# Mutations in an antibody Fv designed against bacterial endoribonuclease L-PSP

The target was a bacterial endoribonuclease L-PSP. Its binding site comprised one face of a helix, the turn and helical segment after it, the acidic C-terminal tail, and a few neighbouring residues.

Target sequence: MSRDQERVQRIHSGGPWETEVGYSRAIRVGDRVLVSGTTAARGDDEPIPADAGQQARMAIETIATALEQAGAQLADVVRVRLFVVDLPVNGEAVLAAHGDTLGAVRPVISTLGVAALVDPRLKVEIEVEAIAGSGDVYEG

Starting Fv (VH and VL): VH: EVQLQESGPSLVKPSQTLSLTCSVTGDSITARLWNWIRKFPGNKLEYMGYILLSEKIYYNPSLKSRISITRDTSKNQYYLQLNSVTTEDTATYYCARQSSRYGFAYWGQGTTLTVSS VL: DVLMTQTPLSLPVSLGDQASISCRSSQSLLSSDGYSDLEWYLQKPGQSPKLLIYKISNRFSGVPDRFSGSGSGTDFTLKISRVEAEDLGVYYCFQYNPYSYTFGAGTKLELK

Predicted structure:
């Protein structure tokens, strides 16, 4: 009983770096779900939009899929970290994308400017932490 | 409190498209799985699909060629379309919110839709 | 694609009887390919389905303790220790994983 509730589940999505670097898309331990830093990159032949806001939305879609595979939802997200290349230029669009998708959830958030991401076309990388079911317990 | 309400026509002719609306109050539809489920005469339940984000949608494979689920966050509504209906699509249609902890704790009242000439 | 086989399809009882409903999945629900779960629902006449049991054996809020769920792998059971009139209706098992969402065919619990 207790050991099954604390079992580690690893989620894989086939992202471009997942096999080469050796990481999981997400890990669930009990109710805790950690999602790796996620970008708009979806494969060698897939286009990456130039707009940072669109990149953020694509990253959030991939995160939402990983959360579902781990038995959670965007509503269960408790922490968001936004890593943004050229924050003065790209930050507003990235924050708008967060607001449109996760704004009603009101997770704790950090927004950080970074010098570069692994692919020079990428302008944003997003990581999240969730607690499965936390979106259901904040109501009276 | 979270409430869901189905609306739409009660009668559709064969070969036409059925269209239903789920109106949600007491919660935002932006971050959860929002589902359609139907019950046939004879009490069989069928899971139809969900929408999470505009581009993150799941459809039951048996319905994949005919089903479309969409949403309008400004109205806090989501929608079901089922194309090319037959009398076998006669059912009571439910919208439901999926919880990661509990499954389907919140359902609409259901709306009965008859496909008949 | 996971099929759920539910037995019996009809279960006539007297009030106060113990009732037992079986649900069998075509694949183990302990797969390592992501999160999965098994749930039980009751639909009474004229009402929407109501969640009774989630994660095989946990009662949802407000569900009486005469309801219990058990099982593992492919075999799952819902038991009612003493059937009351308010328990009559159709019971469904339901499974989900990232690739499949499936209801059992239902079991009608009815008076003899």
């Amino acid at each position: 009983m207790s050991r099954d509730q604390e079992r580690v589940q690893r989620i894989h999505s086939g992202g471009p770096w997942e096999t080469e670097v050796g990481y999981s898309r997400a890990i669930r331990v009990g109710d805790r779900v950690l999602v790796s830093g996620t970008t708009a990159a979806r494969g060698d032949d897939e286009p990456i939009p130039a707009d940072a806001g669109q990149q953020a939305r694509m990253a959030i879609e991939t995160i939402a899929t990983a959360l579902e595979q781990a038995g959670a939802q965007l509503a269960d997200v408790v922490r968001v970290r936004l890593f943004v290349v050229d924050l003065p230029v790209n930050g507003e669009a990235v924050l708008a994308a967060h607001g449109d998708t996760l704004g009603a959830v009101r997770p704790v958030i950090s927004t950080l400017g970074v010098a570069a991401l692994v692919d020079p076309r990428l302008k944003v990388e997003i990581e999240v932490e969730a607690i499965a079911g936390s979106g259901d317990v904040y109501e009276g | 409190e979270v409430q869901l309400q189905e609306s739409g026509p009660s009668l559709v002719k064969p070969s036409q498209t059925l269209s239903l609306t789920c109106s949600v109050t007491g919660d935002s539809i932006t971050a959860r799985l929002w589902n359609w489920i139907r019950k046939f005469p004879g009490n069989k339940l069928e899971y139809m699909g969900y929408i999470l984000l505009s581009e993150k949608i799941y459809y039951n494979p048996s319905l994949k060629s005919r089903i479309s689920i969409t949403r309008d966050t400004s109205k806090n509504q989501y929608y079901l379309q089922l194309n090319s209906v037959t009398t076998e699509d006669t059912a009571t249609y439910y919208c439901a919110r999926q919880s990661s902890r509990y499954g389907f704790a919140y359902w609409g009242q259901g709306t009965t839709l008859t496909v008949s000439s | 694609d996971v099929l759920m086989t539910q037995t019996p399809l009809s279960l006539p009882v007297s009030l106060g009887d113990q009732a037992s409903i079986s649900c069998r999945s075509s694949q183990s629900l302990l797969s390592s390919d992501g999160y999965s779960d098994l749930e039980w629902y009751l639909q009474k006449p004229g009402q929407s389905p109501k969640l009774l049991i989630y994660k095989i054996s946990n009662r949802f809020s407000g569900v009486p303790d005469r309801f219990s769920g058990s099982g593992s792998g492919t075999d799952f059971t819902l038991k009612i220790s003493r059937v009351e009139a308010e328990d009559l209706g159709v019971y469904y098992c339901f499974q989900y994983n990232p690739y499949s969402y499936t209801f059992g065919a239902g079991t009608k619990l009815e008076l003899k």

All structures and changes in binding described here were computed, and none was measured. Numbering runs sequentially along each chain rather than by an antibody scheme. Binder residues carry the prefix VH or VL, and unprefixed residues belong to the target. Each variant was built on, and compared with, the best design so far, termed the incumbent.

## 1. VH K56R

The first mutation, VH K56R in CDR-H2, tended to leave predicted binding unchanged. VH Lys56 had rested against Glu61 and Thr65 and hydrogen-bonded to Thr65. Arginine kept the Thr65 interactions and exchanged the Glu61 contact for a salt bridge with Glu68. Nearby, VH Leu52 reached Leu74 and VH Leu53 reached Thr101. These additions brought no clear benefit, and lysine was retained.

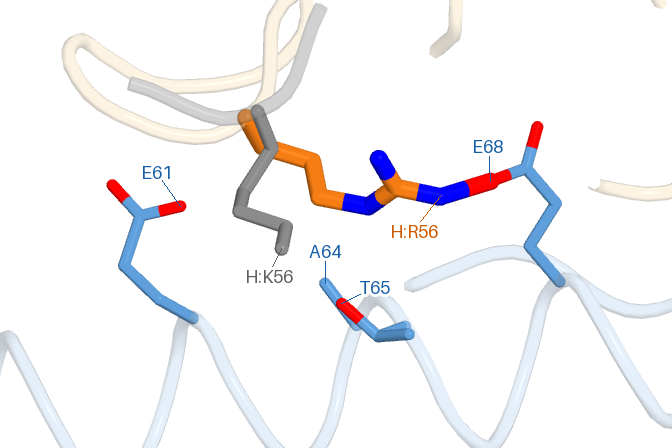
VH K56R beside Glu61, Ala64, Thr65 and Glu68, with the old side chain gray, the new one orange and target residues blue. The close-ups each come from a single predicted structure, whose polar contacts are dashed; the discussion ignores those that don't recur across predictions.

## 2. VH S100G

Modelling indicated that VH S100G in CDR-H3 left the interface about as strong as before. Serine had sat against Ala72 and hydrogen-bonded to Asp76 and the Gly133 backbone, whereas glycine only grazed this area. Those bonds may have done little more than repay the cost of removing water from the polar groups. The incumbent stood.

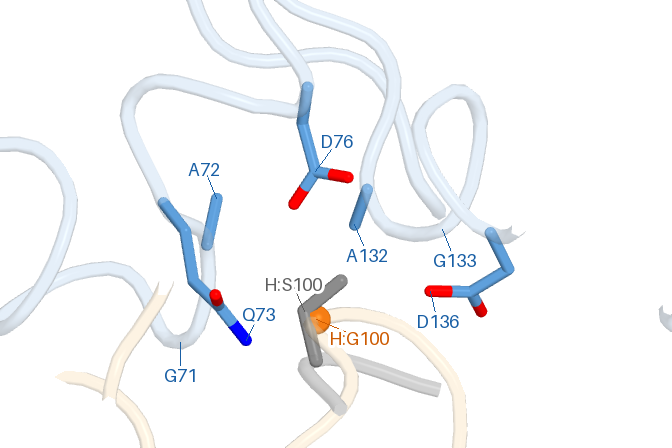
VH S100G with Ala72, Gln73, Asp76 and Gly133.

## 3. VH R32H

VH R32H in CDR-H1 merited attention because it severely impaired predicted binding. Arginine had contacted Ala75, hydrogen-bonded to the Gly135 backbone and formed a salt bridge with Asp136. The histidine variant could not be placed reliably on the target, so its contacts were unknown. Being shorter and mostly uncharged, histidine probably could not hold the acidic tail in the same way. Arginine was kept.

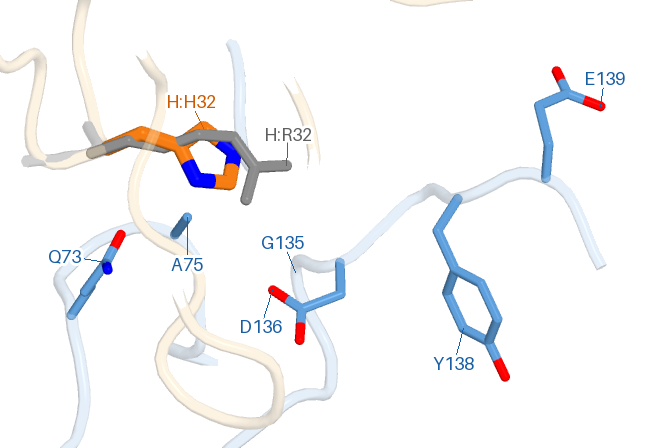
VH R32H with Ala75, Gly135, Asp136 and Glu139.

## 4. VH S99R

Carrying VH S99R in CDR-H3, the Fv was predicted to bind more weakly than the incumbent. Serine had hydrogen-bonded to Asp136. Arginine lay against the same residue and formed a salt bridge with it, but VH Tyr102 lost its own Asp136 contact. The larger side chain may have crowded an aspartate already paired with VH Arg32, outweighing the complementary charge. The mutation was dropped.

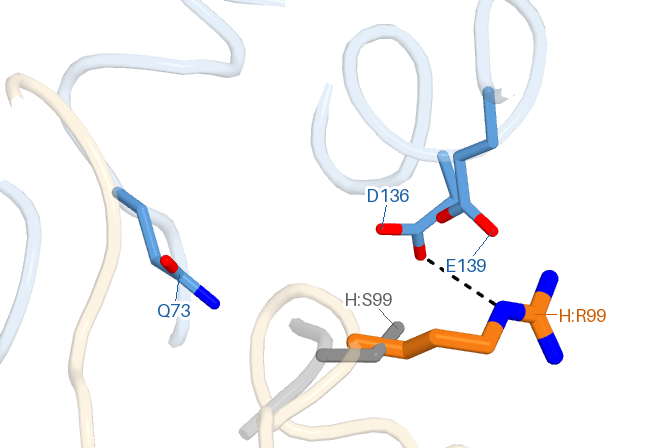
VH S99R with Gln73, Asp136 and Glu139.

## 5. VH L53R

VH L53R in CDR-H2 was assessed, and the verdict was a large predicted loss. Leucine had nestled against Glu61 and Leu74, whereas the arginine variant yielded no dependable model of the complex. Although Glu61 offered an opposite charge, the spot beside Leu74 probably suited a compact nonpolar group better than a long, charged one. Leucine stayed.

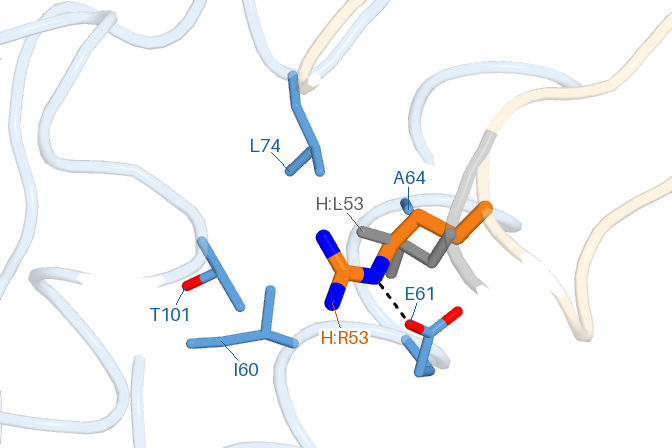
VH L53R with Ile60, Glu61, Ala64, Leu74 and Thr101.

## 6. VH K56N

The next mutation, VH K56N, improved predicted binding. Asparagine preserved the hydrogen bond to Thr65 and added one to the Glu61 backbone, while VH Leu52 gained contact with Leu74. The arginine variant had gained that same leucine contact without benefit, so the likelier explanation was the close fit of a short, neutral amide against the helix. This variant became the incumbent.

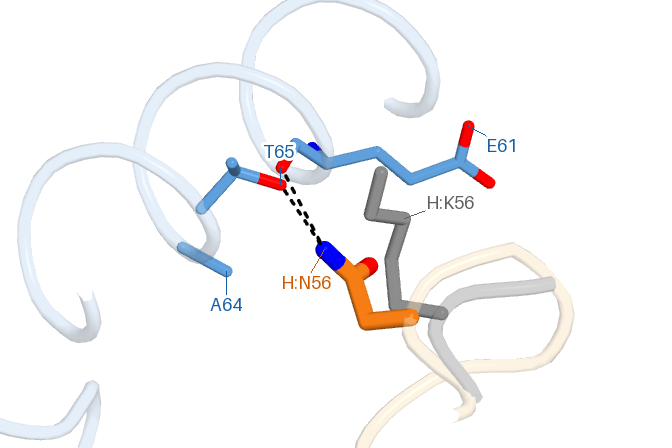
VH K56N with Glu61, Ala64 and Thr65.

## 7. VL G34V

According to the model, VL G34V in CDR-L1 strengthened the interface. Glycine had hydrogen-bonded to Gln9 through its backbone. Valine kept that bond and placed its side chain against Gln69, plausibly covering surface that glycine had left open. Across the interface, VH Arg32 gained a salt bridge with Glu139, which may also have contributed. The mutation was carried forward with VH K56N.

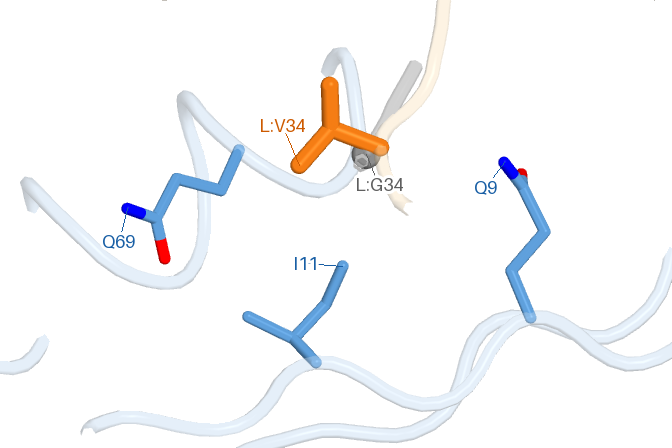
VL G34V with Gln9, Ile11 and Gln69.

## 8. VH L33I

VH L33I in CDR-H1 was of interest because it scarcely moved predicted binding. Both isomers contacted Glu68 and Gln73 and hydrogen-bonded to Gln73 through the backbone. Elsewhere, VH Ser54 gained hydrogen bonds to Glu61 and VH Glu55 paired with Arg42, while VH Arg32 and VH Arg97 lost their salt bridges to Glu139. These shifts may have cancelled out, and leucine was retained.

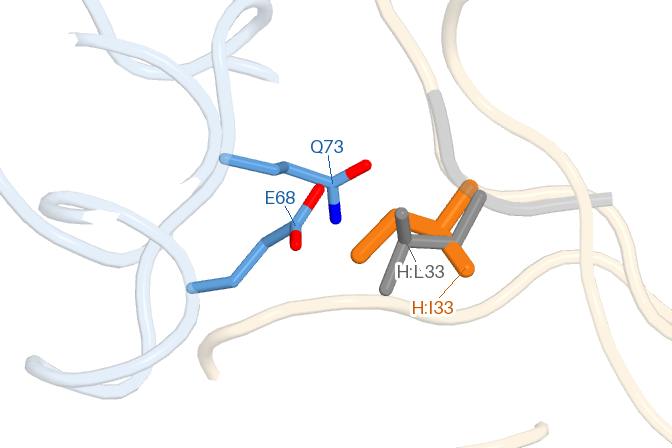
VH L33I with Glu68 and Gln73.

## 9. VL Y35D

With VL Y35D in CDR-L1, the modelled interaction was weaker than the incumbent's. Tyrosine had lain across Arg28, Ala70 and Gly71 and made a backbone-to-backbone hydrogen bond with Gln69. Aspartate gave up these contacts for a salt bridge with Arg7.

VH Ser54 gained a hydrogen bond to Glu61, but VH Leu33 lost its bond to Gln73, and VH Arg32 and VH Arg97 lost their bridges to Glu139. The broad aromatic ring probably helped seat the Fv at the end of the helix in a way that a small carboxylate could not. Tyrosine was kept.

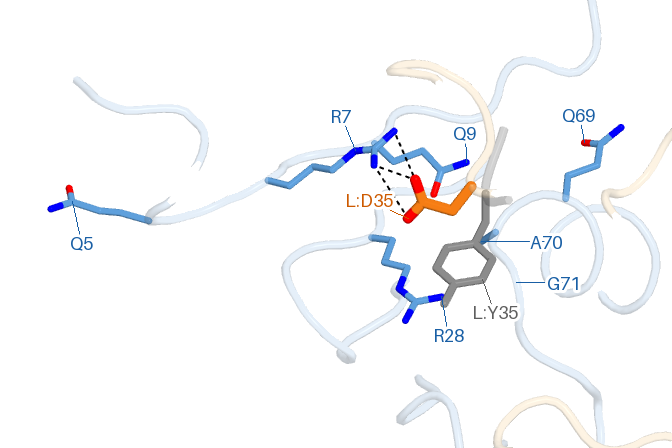
VL Y35D with Arg7, Arg28, Gln69, Ala70 and Gly71.

## 10. VH N56I

Evaluation of VH N56I returned a predicted loss. Like the incumbent's asparagine, isoleucine touched Glu61, but its side chain could not hydrogen-bond to Thr65 or the Glu61 backbone. The contact of VH Leu52 with Leu74 and the bridge from VH Arg32 to Glu139 also disappeared. Together with the lysine and arginine results, this suggested that the position favored a side chain both short and polar. Asparagine remained.

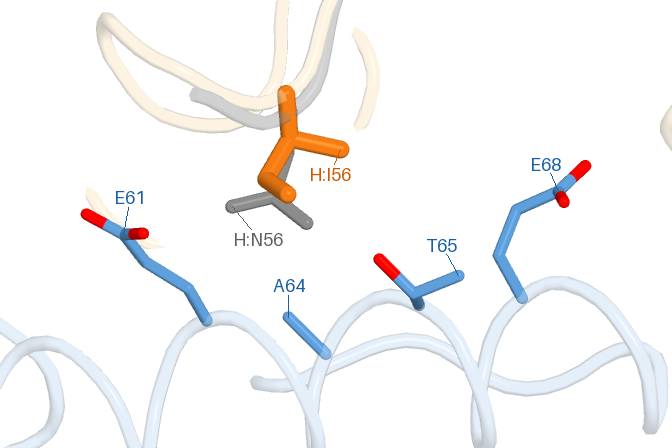
VH N56I with Glu61, Ala64, Thr65 and Glu68.

## 11. VL P98Y

The CDR-L3 mutation VL P98Y improved computed binding. Proline had contacted Glu68 and Gln69, and tyrosine extended this coverage to Thr65, one helical turn away. The larger ring probably made fuller use of the helix face.

Elsewhere, VL Lys55 gained a salt bridge with Asp31, although VL Tyr99 lost a hydrogen bond to Gln69 and VH Asp27 came near the similarly charged Glu139. The variant became the incumbent.

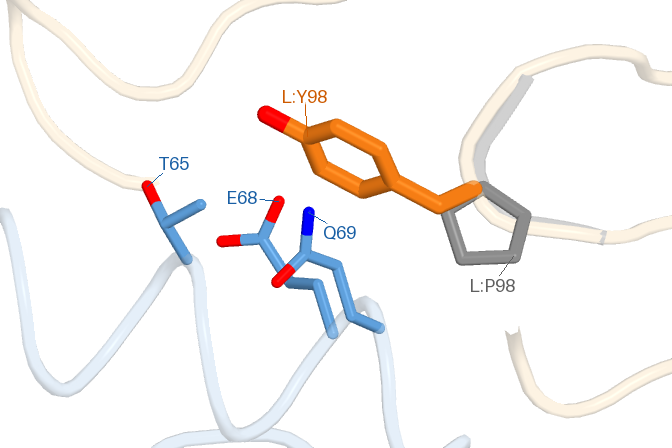
VL P98Y with Thr65, Glu68 and Gln69.

## 12. VH R101S

In the model, VH R101S in CDR-H3 left the strength of the interface essentially intact. Arginine had leaned on Gly133 without forming a salt bridge, and serine only brushed Ala132, Gly133 and Asp136. VH Ser100 gained a hydrogen bond to Gln73, and VH Asp27 was no longer close to Glu139. This arginine therefore appeared dispensable, but its replacement offered no clear advantage and was not adopted.

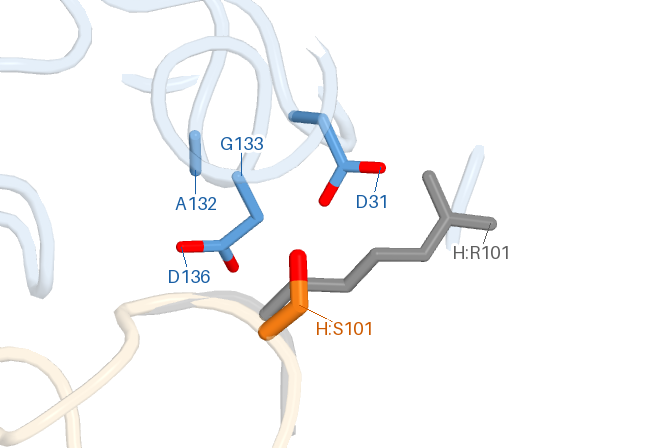
VH R101S with Asp31, Ala132, Gly133 and Asp136.

## 13. VL S32M

VL S32M in CDR-L1 was informative in that it made little difference to predicted binding. Serine had hardly reached Gln9. Methionine hydrogen-bonded to it through the backbone, leaving the longer side chain without a steady partner on the target.

VH Ser100 bonded to Gln73 and VH Tyr106 met Glu139, while Glu139 lost both its bridge to VH Arg32 and its proximity to VH Asp27. The incumbent was unchanged.

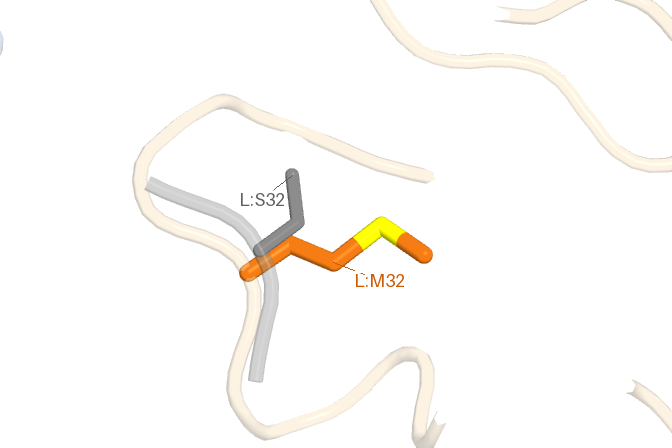
VL S32M, with no target residue near enough to be drawn.

## 14. VH S54E

For VH S54E in CDR-H2, the predicted verdict was neutral. Serine had made only glancing contact with Glu61, and glutamate made no lasting contact with the target, consistent with a peripheral position. Elsewhere, VH Leu52 met Glu68, VH Ser100 hydrogen-bonded to Gln73, and VH Arg101 bonded to the Gly133 backbone. The contacts did not explain why these additions brought no gain. Serine was retained.

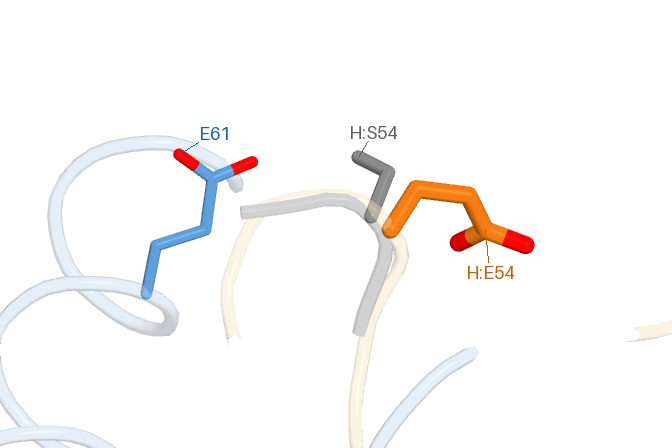
VH S54E with Glu61.

## Final design

The best design carried VH K56N, VL G34V and VL P98Y. It was predicted to bind far better than the starting Fv, and its interface was modelled with confidence.

Final Fv: VH: EVQLQESGPSLVKPSQTLSLTCSVTGDSITARLWNWIRKFPGNKLEYMGYILLSENIYYNPSLKSRISITRDTSKNQYYLQLNSVTTEDTATYYCARQSSRYGFAYWGQGTTLTVSS VL: DVLMTQTPLSLPVSLGDQASISCRSSQSLLSSDVYSDLEWYLQKPGQSPKLLIYKISNRFSGVPDRFSGSGSGTDFTLKISRVEAEDLGVYYCFQYNYYSYTFGAGTKLELK

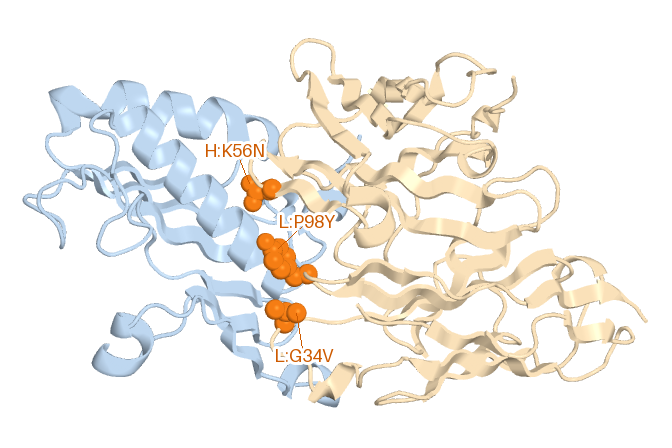
The final complex, with the target pale blue, the binder pale orange and the side chains changed by VH K56N, VL G34V and VL P98Y as orange spheres.

## What the predictions favored against this target

Along the helix from Glu61 to Ala70, the predictions favored close-fitting, uncharged side chains. These were a short hydrogen-bonding amide at VH Asn56, a small nonpolar group at VL Val34, and aromatic rings at VL Tyr35 and VL Tyr98. Two further positions appeared to anchor the complex: hydrophobic VH Leu53 beside Leu74, and long, positively charged VH Arg32 at the acidic tail. Replacing either caused a large predicted loss, although only one substitute was examined for each. Beside Asp136, small, polar VH Ser99 was preferred to arginine.

The predictions argued against shortening VH Arg32 to histidine, putting charge in place of VH Leu53 or VL Tyr35, and removing the polar group of VH Asn56. A salt bridge alone was a poor guide, since those introduced at VH positions 56 and 99 and VL position 35 accompanied unchanged or weaker predicted binding. VH positions 33, 54, 100 and 101 and VL position 32 tolerated the mutations tried without benefiting. The favored mutations each kept an existing interaction with the target and added another on the helix.